The target is a bacterial MoaD/ThiS family protein.

Target sequence: MKITVESLGLPTLSAVIGKRTEIALEAGTVADLVRHLTGRFGPKARQVLLDGDGNLDLTIQVMLNEEGFISRDELPRRLLKEGDHIRFMLLVGGG

Starting minibinder: LNKYERKLIRLIGKLEFLKEQYALYSILRKKVKKAYRKTKSKVTKQALKDFADDLARMLKLRKRAMKNMPKRIVRHIIRHLNGEEPED

Predicted starting complex, target first:
């Protein structure tokens, strides 16, 4: 399936994967997409997307389509569909 | 709390968080635009412009999410009343 990935307010991520990129991915979750990105774009993507424990960096918020943000605990459970649009966005404020 | 109640609380919390974020992004965008006007460096000016544009985009996306979240909350309630399991 093809997933659109967008980076907003994250210049270091944009430099690695681009502001808008199409990703070909086998069936999977949003967490699987993050793993795919770190594998495909290498150590620089891992450094930007993940913290030292391998979890999504705290400064990054994920939005699926226009449904609002996806919580960290939802990432491994939320299935992707053909044509889904995942946005990695700068997280401002506590939460 | 049961599964229905936990999901309902999470959805309401997400809506309140979106409102908070919208306010913070609005303030941040104003500050970035002010810095843009005051900065002389061409490189820094371009970076500030790019960031302000991204903030404007993020504000628009948050506004759409805030509009949709009450509909998600109502759907969750209706699914429960119909005996359906919460969506993941």
């Amino acid at each position: 399936m093809k997933i659109t990935v967008e980076s907003l307010g994250l210049p270091t991520l944009s430099a690695v994967i681009g502001k808008r990129t199409e990703i070909a991915l086998e069936a999977g979750t949003v967490a699987d997409l993050v793993r795919h990105l770190t594998g495909r774009f290498g150590p620089k993507a891992r450094q930007v997307l993940l913290d030292g424990d391998g979890n999504l960096d705290l400064t990054i918020q994920v939005m699926l389509n226009e449904e609002g943000f996806i919580s960290r605990d939802e990432l491994p459970r939320r299935l992707l569909k053909e044509g889904d649009h995942i946005r990695f966005m700068l997280l401002v404020g506590g939460g | 709390l049961n599964k229905y109640e936990r999901k309902l609380i999470r959805l309401i919390g997400k809506l309140e968080f979106l409102k908070e974020q919208y306010a913070l992004y609005s303030i941040l965008r104003k500050k970035v635009k002010k810095a843009y006007r005051k900065t002389k460096s061409k490189v820094t000016k371009q970076a500030l412009k790019d960031f302000a544009d991204d903030l404007a985009r993020m504000l628009k996306l948050r506004k759409r999410a805030m509009k949709n979240m009450p509909k998600r909350i109502v759907r969750h309630i209706i699914r429960h009343l119909n005996g359906e399991e919460p969506e993941d």

All structures and effects on binding described here are computational predictions, plausible but not measured.

## Round 1: position 51

F51→Y, in the binder's second helix, ranked lower than the starting design and was dropped. Phenylalanine had rested against target G9 and L90, whereas tyrosine kept only G9. The added hydroxyl probably suited this nonpolar patch poorly, since it found no hydrogen-bond partner on the target.

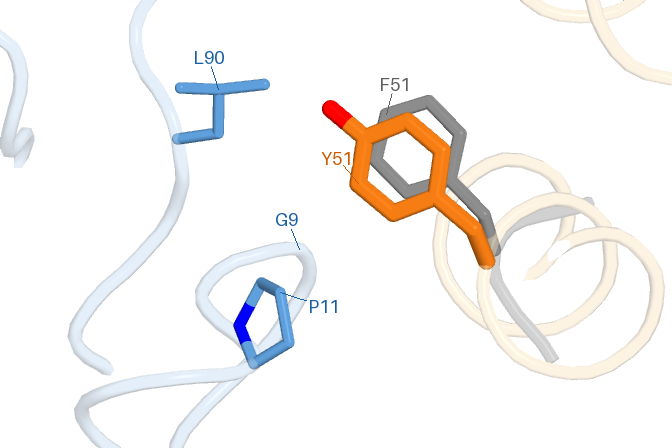
F51→Y near target G9, P11 and L90, with the old side chain gray, the new one orange and target residues blue. Throughout, dashed lines are the polar contacts of just the one model drawn; the text counts only contacts that most of the models share.

## Round 2: positions 24, 28 and 51

L24→F, L28→E and F51→K together ranked far lower and were discarded. In the first helix, binder L24 had lain against target V92 and G93, and L28 had grazed V92. The variant could not be placed reliably on the target, so its contacts are unknown. Bringing charges to nonpolar surfaces at 28 and 51 may have been costly, as may the extra bulk at 24.

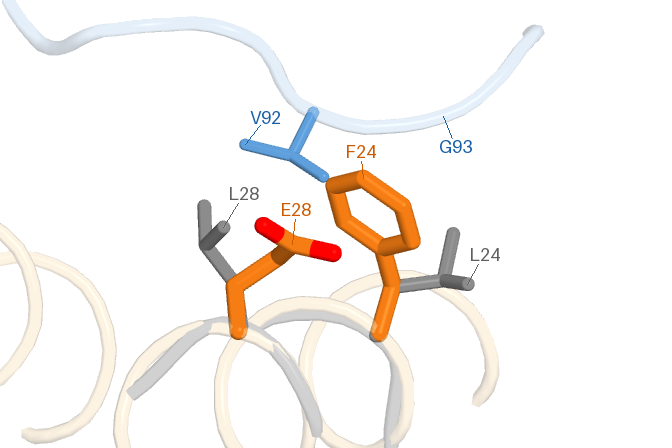
L24→F and L28→E beside target V92 and G93, with the variant overlaid on the earlier design's pose.

## Round 3: positions 14, 17 and 64

The combination of K14→R, F17→L and R64→Q ranked lower, leaving the starting design in place. Arginine at 14 preserved the salt bridge to target E74, but left target F69 and sat near the similarly charged target R78. Leucine at 17 gave up the ring's packing on target F69 and L91, and glutamine at 64 lost the salt bridge to target E66. Any of these losses could have contributed.

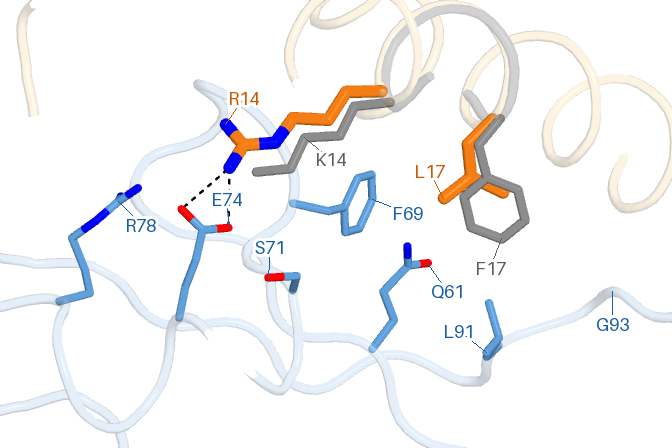
K14→R and F17→L among target Q61, F69, E74, R78 and L91.

## Round 4: position 25

Y25→T, in the first helix, ranked far higher and became the running best. Tyrosine had packed on target V92 and hydrogen-bonded to the backbone of target L90 and V92, while threonine only brushed V92. Those losses do not explain the gain. Elsewhere, binder K14 gained a hydrogen bond to the target's F69 backbone and binder Q21 settled against target L91, so removing the large ring may have let the helix seat better.

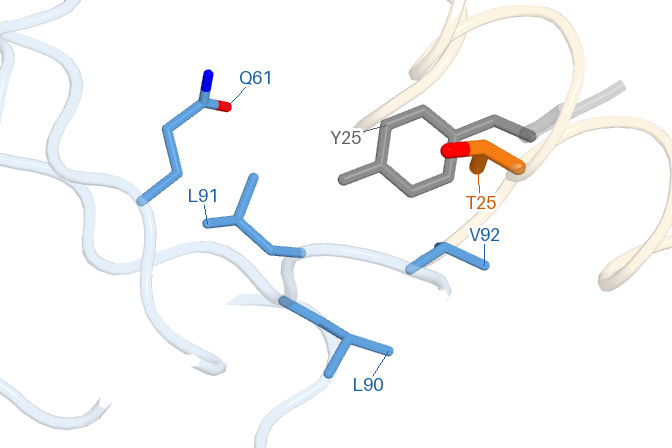
Y25→T with target Q61, L90, L91 and V92.

## Round 5: positions 14, 21 and 64

K14→F, Q21→W and R64→K were predicted to destabilize the complex greatly and were not kept. Phenylalanine at 14 still lay on target F69, but had neither lysine's hydrogen bond to that backbone nor its salt bridge to target E74. Tryptophan at 21 packed on target Q61 and L91 while losing the hydrogen bond to the target's V92 backbone. Lysine at 64 maintained the bridge to target E66, which casts more suspicion on the aromatic replacements.

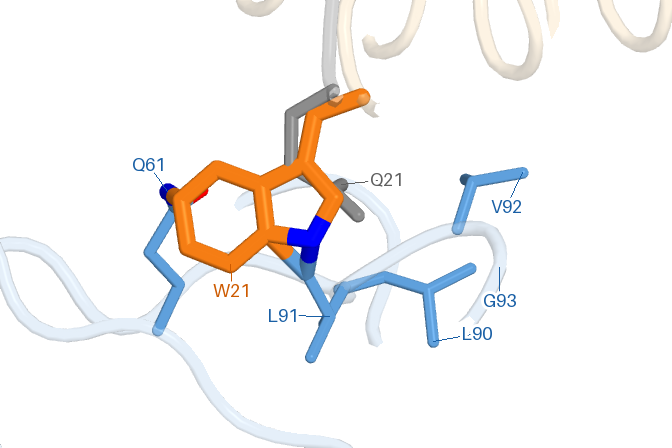
Q21→W beside target Q61, L91 and V92.

## Round 6: positions 52, 57 and 62

With A52→L, R57→E and R62→Y, all in the second helix, the design ranked higher and became the running best. Position 52 had no lasting target contact before or after. Glutamate at 57 stayed on target L8, giving up a salt bridge to target E6 but ending the like-charge pairing with target R87. Tyrosine at 62 traded hydrogen bonds to target Q61 and the L90 backbone for broader packing across target M63, F69 and M89. Either charge relief or hydrophobic coverage could have helped.

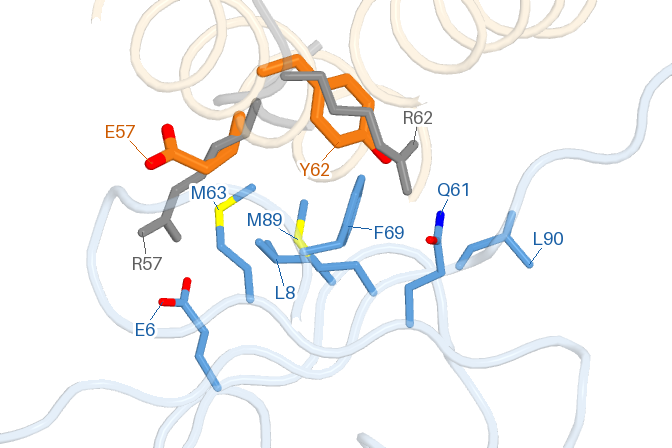
R62→Y and R57→E with target E6, L8, Q61, M63, F69 and M89.

## Round 7: position 54

D54→M, in the second helix, ranked far lower and was rejected. Aspartate had packed on target L8 and G9, hydrogen-bonded to the G9 backbone and formed a salt bridge with target K19. Methionine retained only the G9 packing. Binder E57 took up pairing with K19 but also came near the acidic target E6. A short carboxylate at 54 appears to anchor this target loop in a way a nonpolar chain cannot.

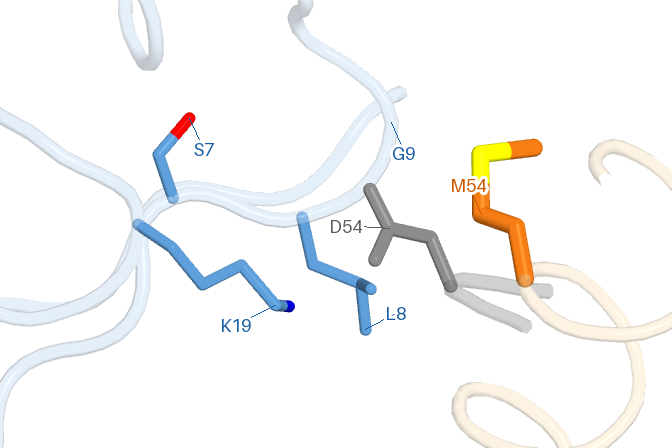
D54→M at target S7, L8, G9 and K19.

## Round 8: positions 17 and 62

F17→H and Y62→M were predicted to stabilize the complex, and both entered the running best. Histidine remained on target F69, lost target L91 and turned packing against target Q61 into a hydrogen bond. Methionine kept F69 but not the tyrosine's contacts with target M63 and M89. Binder N68 also gained a hydrogen bond to the target's E66 backbone. A polar ring plausibly suits the border between Q61 and F69, although neither edit was tested alone.

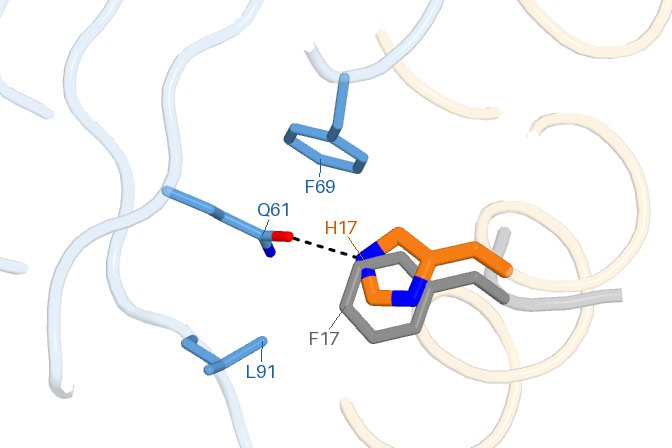
F17→H next to target Q61, F69 and L91.

## Round 9: position 21

Q21→V ranked lower, so glutamine stayed. From the first helix, its amide had hydrogen-bonded to target Q61 and the target's V92 backbone. Valine, shorter and nonpolar, kept only the packing on target F69, and binder H17 and L18 each lost some packing too. The position seems to need both reach and a polar tip.

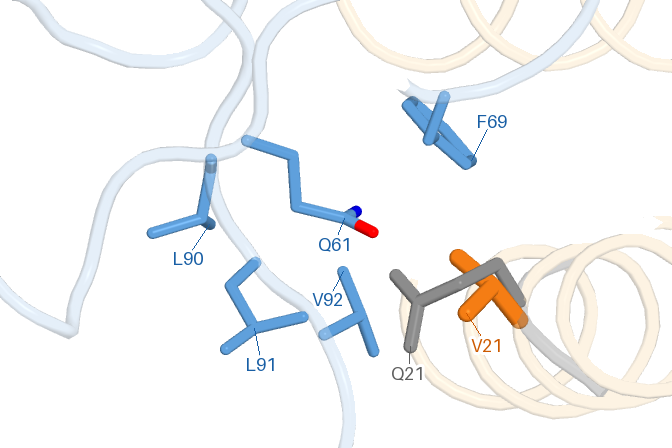
Q21→V with target Q61, F69 and V92.

## Round 10: positions 14, 18 and 64

The set K14→Y, L18→Y and R64→Y ranked far lower and was abandoned. Tyrosines at 14 and 64 packed on target F69 and E66 respectively, but the original salt bridges to target E74 and E66 were gone. Tyrosine at 18 kept leucine's contacts with target G68 and F69, adding target M63 and a hydrogen bond to the F69 backbone. Binder Q21, L61 and N68 lost contacts, suggesting that the rings disturbed the surrounding fit.

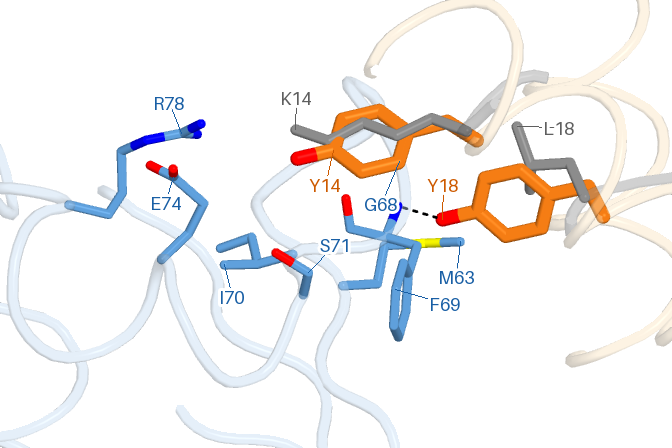
L18→Y and K14→Y near target M63, G68, F69 and E74.

## Round 11: positions 51 and 64

F51→M with R64→A left the ranking essentially unchanged and was not carried forward. Methionine stayed on target G9 and exchanged target L90 for P11, so a flexible hydrophobic chain could apparently stand in for the ring. Alanine still touched target E66 without the salt bridge. Unless the edits offset each other, that bridge contributed little.

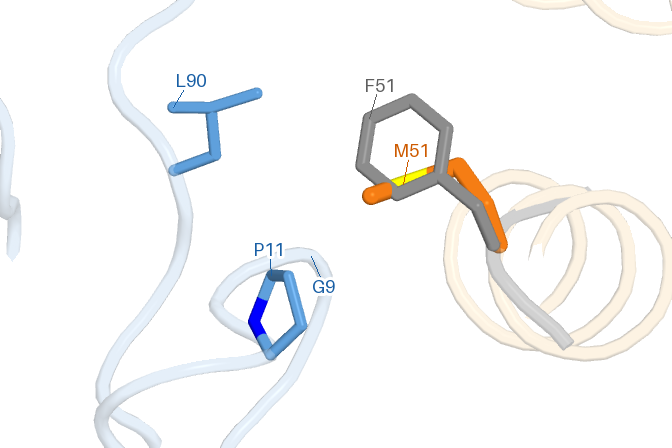
F51→M beside target G9, P11 and L90.

## Round 12: position 69

M69→L made no real difference to the ranking, and methionine was retained. This second-helix residue had only skimmed target E67 and G68, and leucine skimmed E67 alone. A conservative swap at the edge of the interface presumably had little to alter.

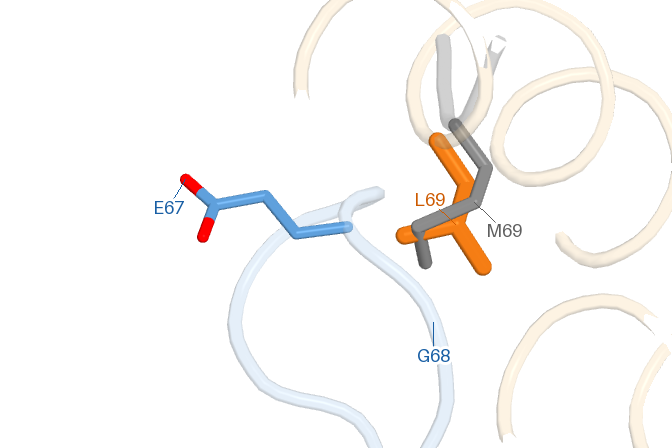
M69→L near target E67 and G68.

## Round 13: positions 17, 61 and 69

H17→A, L61→T and M69→Q ranked about level with the running best, which stood. Alanine lost histidine's contacts with target Q61 and F69. Threonine at 61 still lay on target R87 and M89, touching target M63 in place of E66, and glutamine at 69 hydrogen-bonded to the target's G68 backbone. Either the new contacts compensated, or the histidine's hydrogen bond was dispensable.

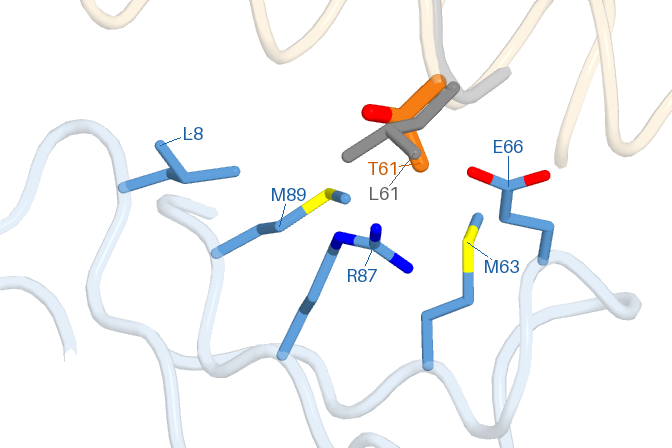
L61→T among target M63, E66, R87 and M89.

## Round 14: positions 18 and 21

L18→H and Q21→K were predicted to destabilize the complex and were set aside. Histidine preserved the packing on target G68 and F69 and added a hydrogen bond to the F69 backbone. Lysine bonded to the backbone of target V92 and G94 and lay on target L91, but left target Q61 and F69. As with valine at 21, losing the link to Q61 may have mattered, though the histidine could share responsibility.

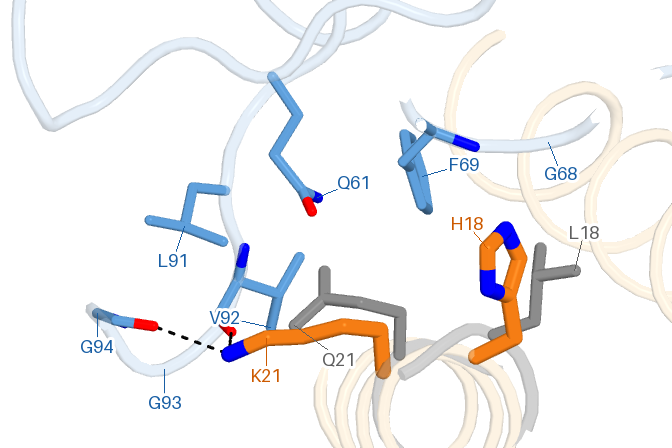
Q21→K and L18→H with target Q61, G68, F69, V92 and G94.

## Round 15: positions 18, 61 and 72

A variant carrying L18→P, L61→V and R72→K ranked far lower and went no further. Proline kept target F69 but lost G68. Valine held target R87 and gained M63 while leaving E66 and M89. At 72, a hydrogen bond to the target's E67 backbone became a salt bridge to its side chain. Proline is a likely cause, since it lacks the backbone NH that a helix needs, but it was not isolated.

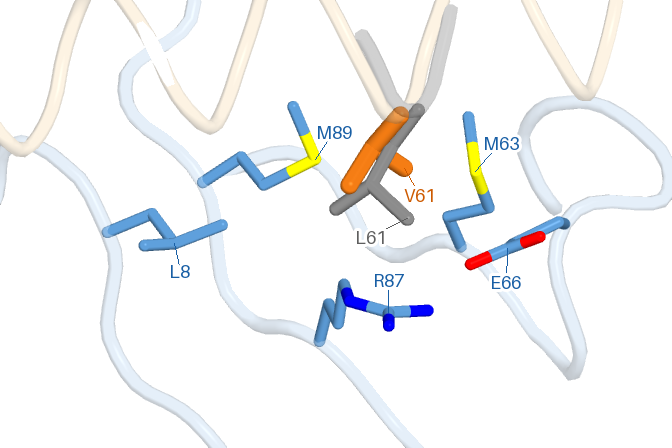
L61→V with target M63, E66, R87 and M89.

## Round 16: positions 14 and 57

After K14→I and E57→M the ranking hardly moved, and neither edit was adopted. Isoleucine touched target G68, shedding both the salt bridge to target E74 and the like-charge pairing with target R78, changes that may have cancelled. Methionine lay on target L8 as glutamate had, suggesting that position 57 did not need a negative charge.

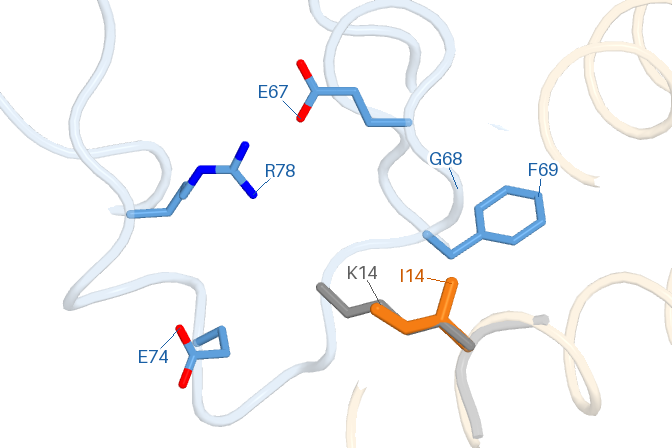
K14→I near target G68, F69, E74 and R78.

## Round 17: positions 10, 24 and 72

R10→V, L24→V and R72→L had no clear effect on the ranking, so the running best remained. Binder R10 had only grazed target E74, and valine there made no stable contact. The smaller side chain at 24 still reached target V92. Leucine at 72 lost the hydrogen bond to the target's E67 backbone, apparently at little cost.

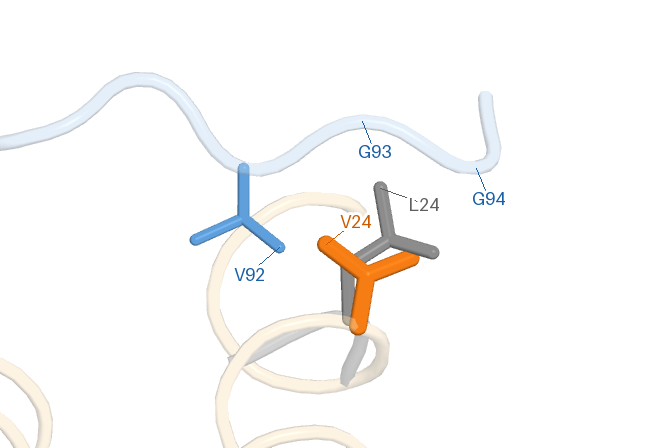
L24→V beside target V92, G93 and G94.

## Round 18: positions 17, 21 and 51

H17→I, Q21→V and F51→N ranked lower and were dropped. Isoleucine lost contact with target Q61 and F69, valine again gave up the hydrogen bonds to target Q61 and the V92 backbone, and asparagine left target G9 and L90. Because Q21→V had already ranked lower by itself, the cost of the other edits is uncertain.

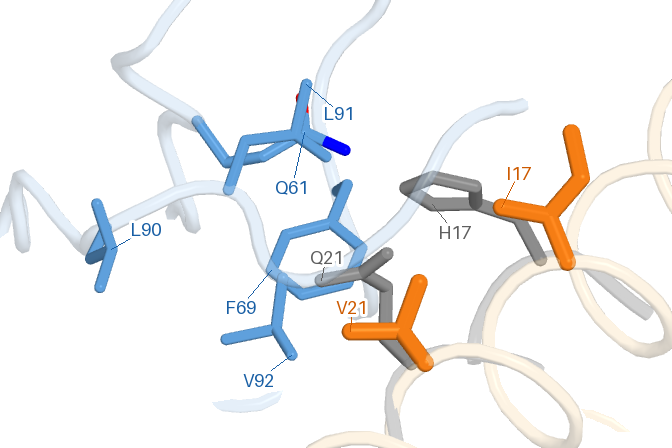
Q21→V and H17→I with target Q61, F69, L91 and V92.

## Final design and target preferences

The best design overall came from round 8 and ranked far higher than the start, with a confidently predicted interface. It carried F17→H, Y25→T, A52→L, R57→E and R62→M.

Final sequence: LNKYERKLIRLIGKLEHLKEQYALTSILRKKVKKAYRKTKSKVTKQALKDFLDDLAEMLKLMKRAMKNMPKRIVRHIIRHLNGEEPED

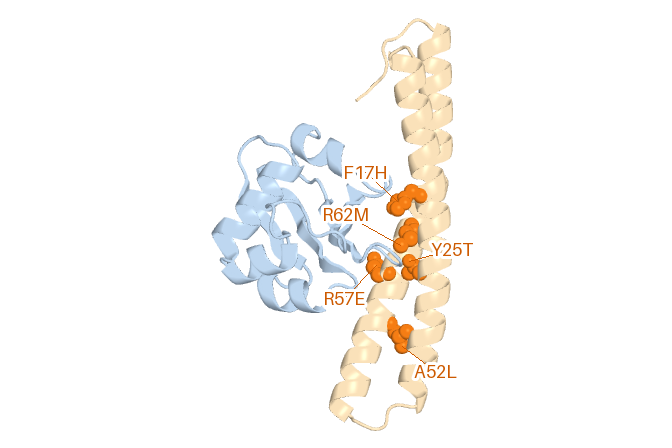
The final complex, with the target pale blue, the binder pale orange and side chains that differ from the start as orange spheres.

The predictions favored polar anchors set among moderately sized hydrophobic side chains. Single edits gave the clearest support to binder D54, which engaged target G9 and K19, and binder Q21, which linked target Q61 to the V92 backbone. They also favored the small threonine over tyrosine at binder position 25.

Around these, the preferred model placed binder H17, L18 and M62 on target F69, binder L24 and L28 on target V92, and binder M58 and L61 on target M89. Binder position 51 appeared to want a nonpolar residue, phenylalanine or methionine, against target G9. Binder positions 10, 14, 17, 57, 64, 69 and 72 accepted some replacements, mostly in combination, and the salt bridges from 14 and 64 looked optional.

The predictions argued against nonpolar replacements at binder positions 21 and 54 and polar ones at 51. With less certainty, since these came only in groups, they disfavored several new aromatic rings along the first helix and proline within it.